Q: The target is the bulb-type lectin domain of the putative G-type lectin S-receptor-like serine/threonine-protein kinase At1g61610, from Arabidopsis thaliana.

Target sequence: SNSFTRNHTIREGDSLISEDESFELGFFTPKNSTLRYVGIWYKNIEPQTVVWVANREKPLLDHKGALKIADDGNLVIVNGQNETIWSTNVEPESNNTVAVLFKTGDLVLCSDSDRRKWYWES

Starting nanobody, numbered sequentially along the chain: EVQLVESGGGLVQPGRSLTLSCAASGFTVSSYIMGWYRQAPGKQRELVAAIVKSTGMSADSVKGRFTISRDNAKNSIYLQMNSLRPEDTALYYCARLPEFDEDEDIVWGQGTQVTVSS

Backbone model:
Amino acid sequence: SNSFTRNHTIREGDSLISEDESFELGFFTPKNSTLRYVGIWYKNIEPQTVVWVANREKPLLDHKGALKIADDGNLVIVNGQNETIWSTNVEPESNNTVAVLFKTGDLVLCSDSDRRKWYWES
Amino acid sequence: EVQLVESGGGLVQPGRSLTLSCAASGFTVSSYIMGWYRQAPGKQRELVAAIVKSTGMSADSVKGRFTISRDNAKNSIYLQMNSLRPEDTALYYCARLPEFDEDEDIVWGQGTQVTVSS
């Protein structure tokens, strides 16, 4: 799947894959680290080549994080205690939003009813 | 030479506080992600706190009790440990962590022992 809405939560082991399977969004730990991040990387390139990281300034310290759409329609990362550690911090016209991973490697938060209406992009 | 030297460990009674220090040499602590790990006997080493730029974070097991901080003038990081419990007994390590896109190993200190016992 290349998108998700409020009824879905991305956790450890889950991912989004762009339609052409070039990019993957998920949780990762960098090679020589124990910190946990949400990022986008090239799906079929070794070694793992990360092109974007959401929570670079506030990494997760464990594997209990989740990426989800909050009640206000923002894309957020929460830790194991459901505290928000990263947010798109936008004001969507409604909370009916969708996060979409495009074949360009861009993650976009847009209106679910009108996907041409972009609220945020990576 | 890159070096991390921990200090401040010791024997303390439950409920008391202790401050660990980590003096860094050979690099500037403000330029790196820094962390505190601990290893209890028979357990794997676990991250208890990390600091990225000015933002400190603590693991769930110690949240509200342990706080990491940095003093750039002294090129040092600290771990303030409050409300200590017997299960906090461990060897505590200071560590320098790479960024997500760096090909460097974690740099470890030698560790300082904290023992929480009546």
């Amino acid at each position: 799947s290349n998108s998700f809405t409020r009824n879905h939560t991305i956790r450890e082991g889950d991912s989004l894959i762009s339609e052409d399977e070039s990019f993957e969004l998920g949780f990762f730990t960098p090679k020589n680290s124990t910190l946990r991040y949400v990022g986008i990387w090239y799906k079929n390139i070794e070694p793992q080549t990360v092109v974007w990281v959401a929570n670079r300034e506030k990494p997760l310290l464990d594997h209990k994080g989740a990426l989800k759409i909050a009640d206000d329609g923002n894309l957020v990362i929460v830790n194991g205690q459901n505290e928000t550690i990263w947010s798109t911090n936008v004001e969507p016209e409604s909370n009916n939003t969708v996060a979409v991973l495009f074949k360009t490697g861009d993650l976009v938060l847009c209106s679910d009813s009108d996907r041409r209406k972009w609220y945020w992009e990576s | 030479e890159v070096q991390l030297v921990e200090s401040g460990g010791g024997l303390v009674q439950p409920g008391r506080s202790l401050t660990l220090s980590c003096a860094a040499s050979g690099f500037t602590v403000s330029s790196y992600i820094m962390g505190w790990y601990r290893q209890a006997p028979g357990k794997q080493r676990e991250l208890v706190a990390a600091i990225v730029k000015s933002t400190g974070m603590s693991a769930d097991s110690v949240k509200g009790r342990f706080t990491i901080s940095r003093d750039n003038a002294k090129n040092s990081i600290y771990l303030q440990m409050n409300s200590l419990r017997p299960e906090d007994t461990a060897l505590y390590y200071c560590a320098r962590l790479p960024e997500f896109d760096e090909d460097e190993d974690i740099v470890w200190g030698q560790g300082t022992q904290v023992t929480v016992s009546s």

A: Every structure and every verdict on binding here comes from computation, not from measurement.

Q: How does a mutant with the binder edits M57->A and S58->A, both in CDR2, compare with the starting parent?

A: It scores far below the parent. Binder M57 lies against K58, P59 and L61 in a target loop, whereas alanine reaches only L61. Binder position 58 just grazes target L61 as either serine or alanine. The salt bridge from binder K53 to target E57 also disappears. Losing the long methionine side chain is a plausible cause, though this pair of edits cannot establish that.

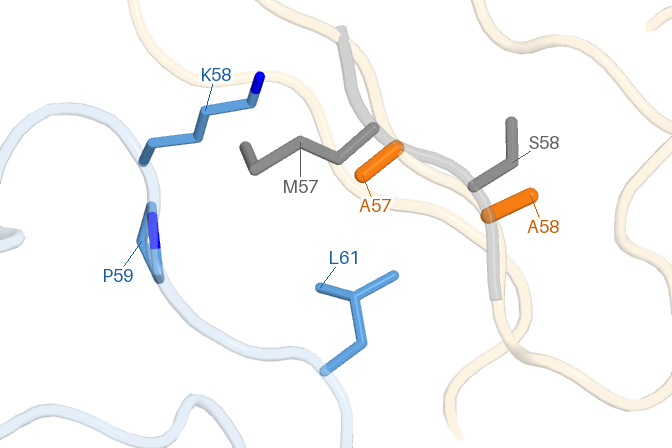
Binder edits M57->A and S58->A, with old side chains in gray, new ones in orange, and target K58, P59 and L61 in blue. Only one of the repeated predictions is pictured each time, with dashes for its possible hydrogen bonds; the description keeps to bonds found in a majority of the models.

Q: What about M57->Y together with D103->N in CDR3?

A: This mutant scores below the parent. Tyrosine keeps target K58 and L61 but misses P59. Neutral asparagine gives up the salt bridge to target K31 and only brushes K31 and N32. Binder T55 also loses target K58, and binder I106 loses target N32. A rigid ring may follow the loop less well than methionine, but the missing charge could matter too.

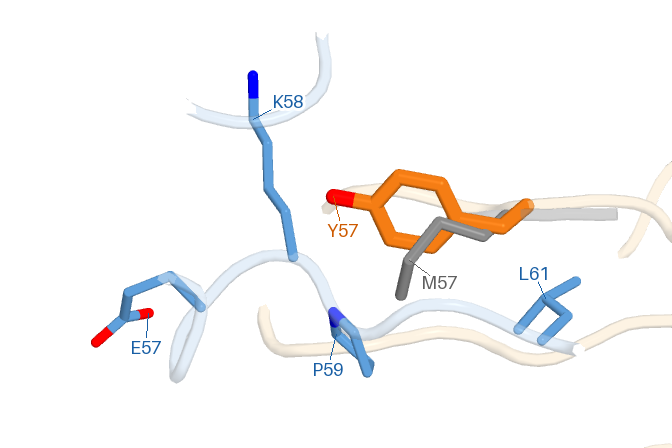
Binder edit M57->Y beside target E57, K58, P59 and L61.

Q: And if M57->A is paired with D103->G?

A: The result is far below the parent. The mutant cannot be placed on the target with any certainty, so its contacts are unknown. The edits remove the side chains that meet target K58, P59 and L61 and pair with target K31 in the parent, and the blame cannot be divided between them here.

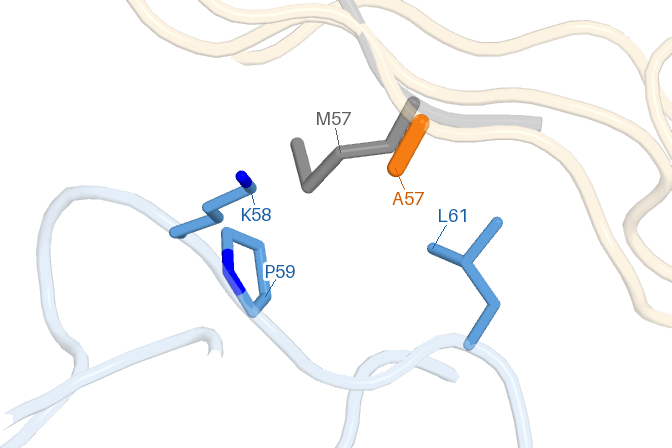
Binder edit M57->A with target K58, P59 and L61.

Q: What does I106->P in CDR3 do?

A: It scores about level with the parent and is not kept. Proline rests against target N32 just as isoleucine does, while binder Y37, in the framework, loses its close fit against target T34. Either nonpolar side chain seems adequate beside N32.

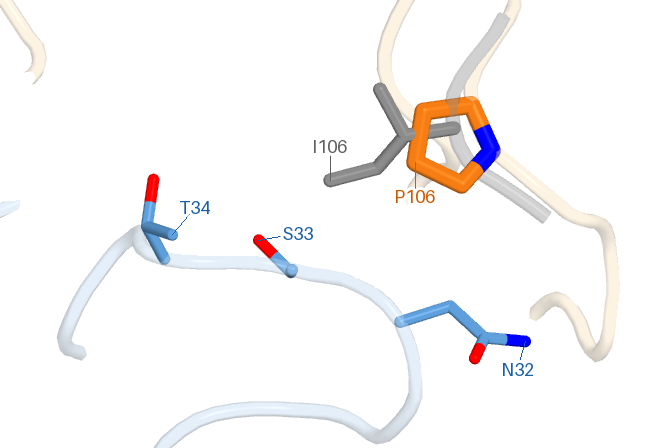
Binder edit I106->P near target N32, S33 and T34.

Q: How does M57->A fare alone?

A: By itself it scores far below the parent. Alanine retains target L61 but loses K58 and P59, with no other contact changes. This isolates binder M57 as important. Its long, flexible side chain probably covers a nonpolar patch formed by the proline ring, the leucine and the hydrocarbon stem of the lysine, a surface too wide for a methyl group.

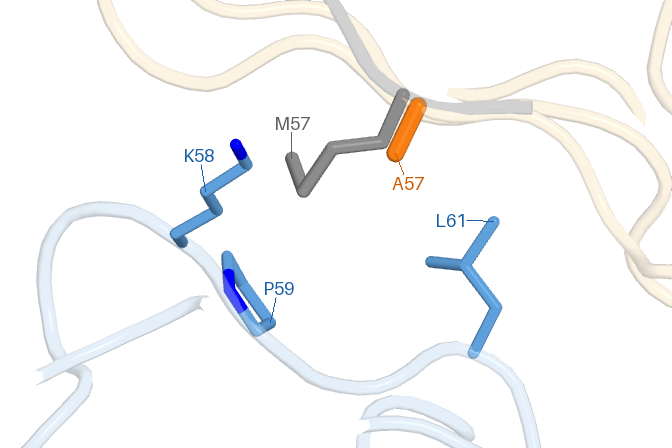
The single binder edit M57->A facing target K58, P59 and L61.

Q: What happens with K53->G in CDR2?

A: The mutant and the parent score about the same, so the parent stays. Binder K53 leans on target E57 and forms a salt bridge with it, while glycine has no lasting contact. Binder F100 also loses target F28. The bridge appears dispensable, perhaps because pairing charges at a surface barely repays the cost of displacing their water.

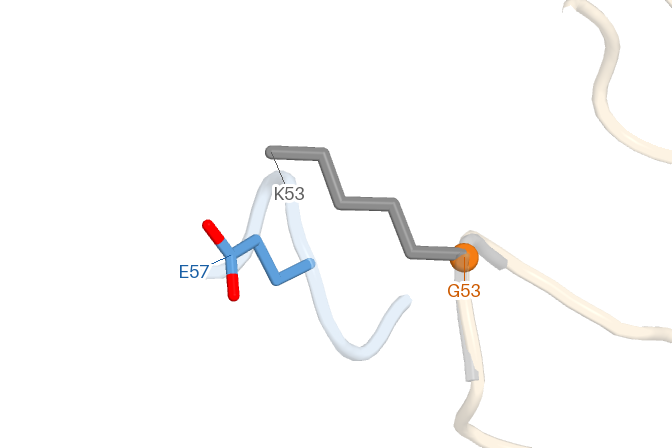
Binder edit K53->G opposite target E57.

Q: Suppose T55->Q in CDR2 comes with L97->I in CDR3?

A: That scores on a par with the parent, and the pair is not adopted. Threonine sits against target K58, which glutamine only skims. Isoleucine keeps leucine's contact with target L35 and adds S33. Elsewhere, binder D60 gains a hydrogen bond to target Q81, while binder F100 and I106 lose target F28 and N32, respectively. Gains and losses may cancel, or both edits may matter little here.

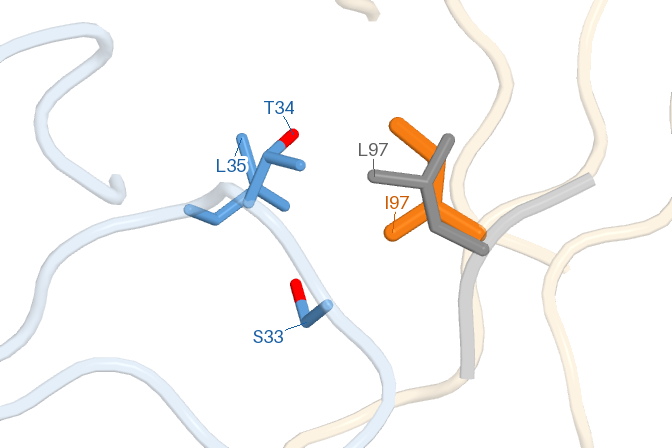
Binder edit L97->I alongside target S33, T34 and L35.

Q: How about D105->P in CDR3?

A: It scores slightly above the parent and becomes the new parent. Both aspartate and proline make only glancing contact with target N32, but nearby binder D103 gains a hydrogen bond to that residue. Proline restricts the backbone, so the small benefit may come from shaping CDR3 in a way that positions its neighbors.

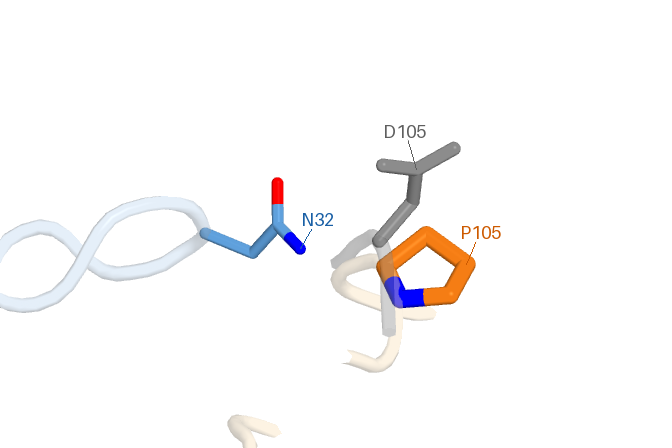
Binder edit D105->P next to target N32.

Q: With P105 in place, what does L97->F do?

A: The mutant falls below the parent. Phenylalanine keeps target L35 and adds S33, and binder D103 settles against target K31. However, binder K63 loses its hydrogen bond and close contact with target Q81, and binder F100 loses target V50. The larger ring may shift the binder enough to trade a local gain for losses farther away.

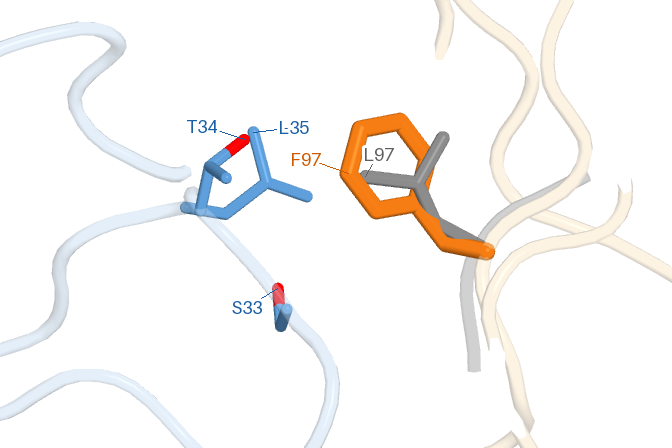
Binder edit L97->F beside target S33, T34 and L35.

Q: Where does M57->E land?

A: Below the parent. Glutamate holds on to target L61, loses K58 and P59, and brings its negative charge close to target E83. Binder D60 loses its contact with target Q81, binder K63 its hydrogen bond to Q81, and binder F100 its contact with target V50. Although target K58 might seem to invite an acid, no salt bridge forms. Like alanine and tyrosine, glutamate fails to cover the whole patch, and repulsion probably adds to the cost.

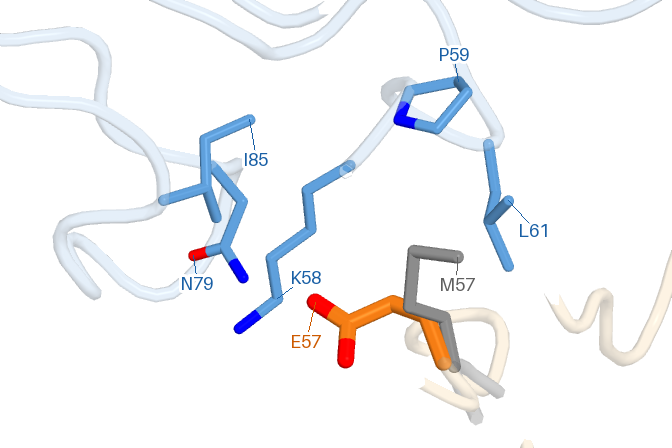
Binder edit M57->E among target K58, P59, L61, N79 and I85.

Q: What comes of E99->D in CDR3?

A: It scores roughly even with the parent, which is retained. Glutamate has no stable partner on the target, whereas the shorter aspartate forms a salt bridge with target R56. Binder D60 meanwhile loses contact with target Q81. A new charge pair is not enough to move the prediction.

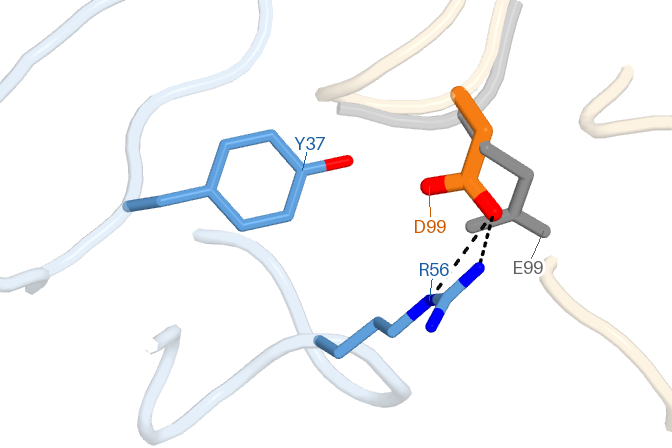
Binder edit E99->D near target Y37 and R56.

Q: And E99->D combined with its neighbor F100->V?

A: Together they score above the parent, and both are carried forward. Binder D99 again pairs with target R56, and now binder D101 does too. Valine keeps phenylalanine's contacts with target F28, P30, Y37, V53 and R56, giving up only V50. A compact side chain may still cover this largely hydrophobic surface while letting the acidic loop approach the arginine. Since E99->D alone changes little, the gain seems to need F100->V, either by itself or in combination.

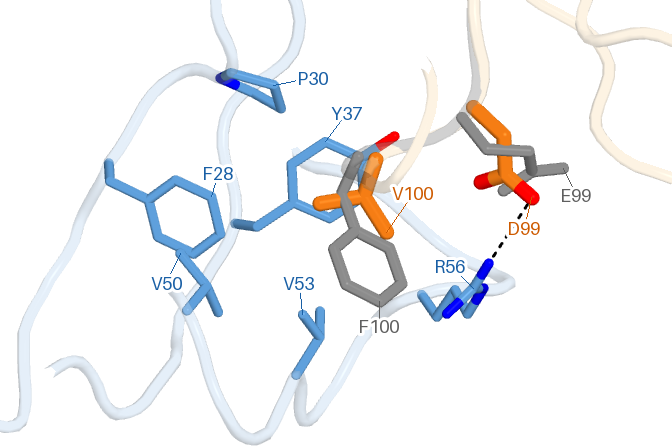
Binder edits F100->V and E99->D with target F28, P30, Y37, V50, V53 and R56.

Q: On that parent, what is the effect of P105->S?

A: The score is essentially unchanged, and proline stays. Serine, like proline, only grazes target N32, while binder I106 loses its contact there. Whatever proline contributes to the shape of the loop, this parent does not seem to depend on it.

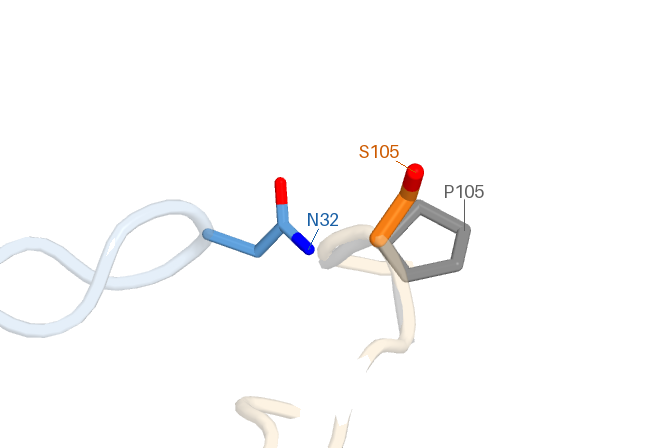
Binder edit P105->S beside target N32.

Q: How does D99->Q compare?

A: It scores about level with the parent, so aspartate remains. Glutamine loses the salt bridge to target R56 and finds no regular partner. Binder K53 and D60 lose close contact with target E57 and Q81, respectively, and the bridge from binder K63 to target E83 goes as well. That this costs so little suggests the earlier gain owes more to V100 than to the charge on D99.

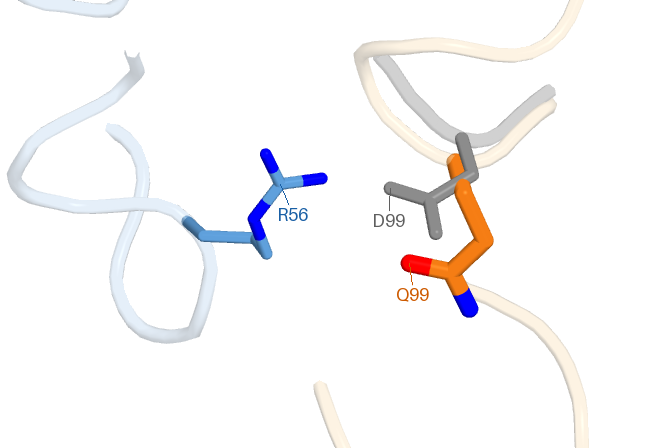
Binder edit D99->Q opposite target R56.

Q: What about I33->Y in CDR1?

A: This one scores far below the parent. Tyrosine keeps isoleucine's contact with target L35 and adds a hydrogen bond to the backbone of target R56. Binder K53 loses its bridge to target E57, and binder D60 loses target Q81. Both losses are tolerated in other mutants, so the contacts do not explain the size of the drop. The ring may simply be too bulky for this spot.

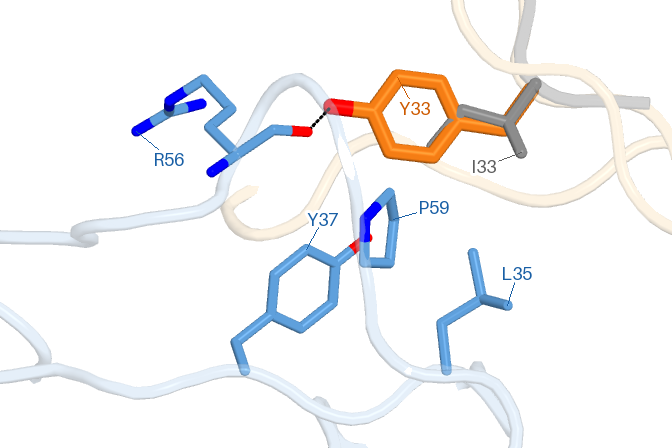
Binder edit I33->Y among target L35, Y37, R56 and P59.

Q: What follows from D103->H?

A: It roughly ties with the parent and is not kept. Aspartate has a salt bridge to target K31 and a hydrogen bond to target N32, while with histidine there is only a backbone hydrogen bond to N32. Binder D99 also loses its bridge to target R56. Again, individual charge pairs appear to count for little.

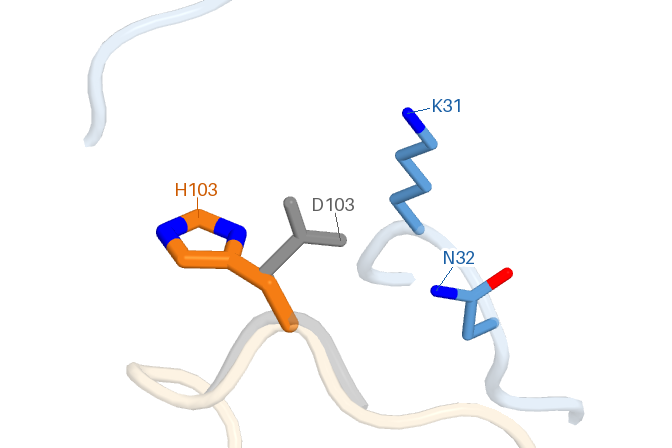
Binder edit D103->H near target K31 and N32.

Q: How does L97->I do by itself on this parent?

A: It scores above the parent and is kept. Isoleucine meets target S33 as well as L35, where leucine meets only L35. The gain comes although binder D60 loses target Q81, binder V100 loses target R56, and binder D103 loses its hydrogen bond to target N32. Reaching S33 cannot be the whole reason, since phenylalanine does so too and scores below its parent. Isoleucine, branching nearer the backbone, may fit this loop without added bulk. Its earlier pairing with T55->Q shows no gain, which could reflect either that edit or the different CDR3.

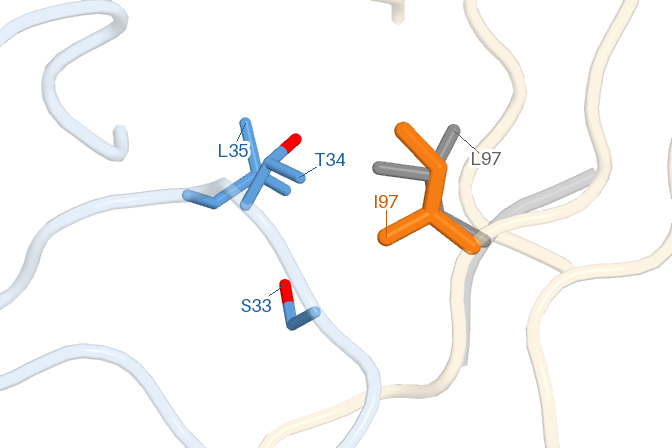
The single binder edit L97->I with target S33, T34 and L35.

Q: Which design is best overall?

A: The mutant carrying L97->I, E99->D, F100->V and D105->P, all in CDR3. It scores far above the starting nanobody, and its interface is predicted with confidence.

Its sequence is: EVQLVESGGGLVQPGRSLTLSCAASGFTVSSYIMGWYRQAPGKQRELVAAIVKSTGMSADSVKGRFTISRDNAKNSIYLQMNSLRPEDTALYYCARIPDVDEDEPIVWGQGTQVTVSS

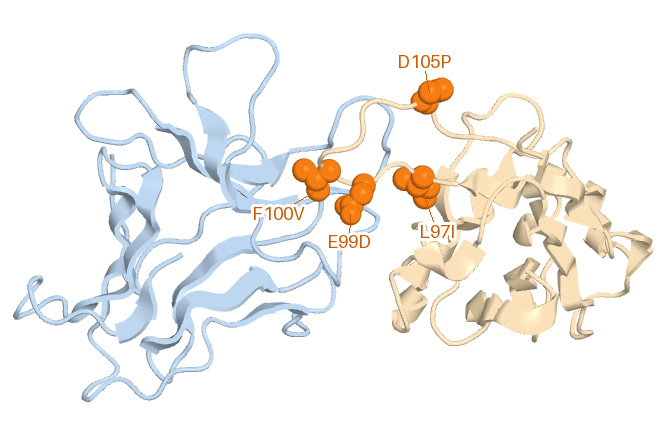
The whole final complex, with the target in pale blue, the binder in pale orange and the side chains that differ from the start as orange spheres.

Q: What does this target want from a binder?

A: The predictions favor nonpolar side chains of well-matched size. At binder position 57 they prefer methionine, spanning target K58, P59 and L61. At 97 they favor isoleucine against target S33 and L35, and at 33 isoleucine beside L35. At 100 they favor valine, introduced alongside D99, over target F28, P30, Y37 and V53, with binder D101 paired to target R56.

Binder positions 53, 99, 103, 105 and 106 each tolerate a substitution, even where it removes a salt bridge. Binder Y37, L47, V52, P98 and E104 also meet the target, but no mutant tests them. The predictions argue against alanine or an acid at 57, possibly tyrosine there too, and aromatic rings at 33 or 97, even when a ring offers an extra contact or hydrogen bond.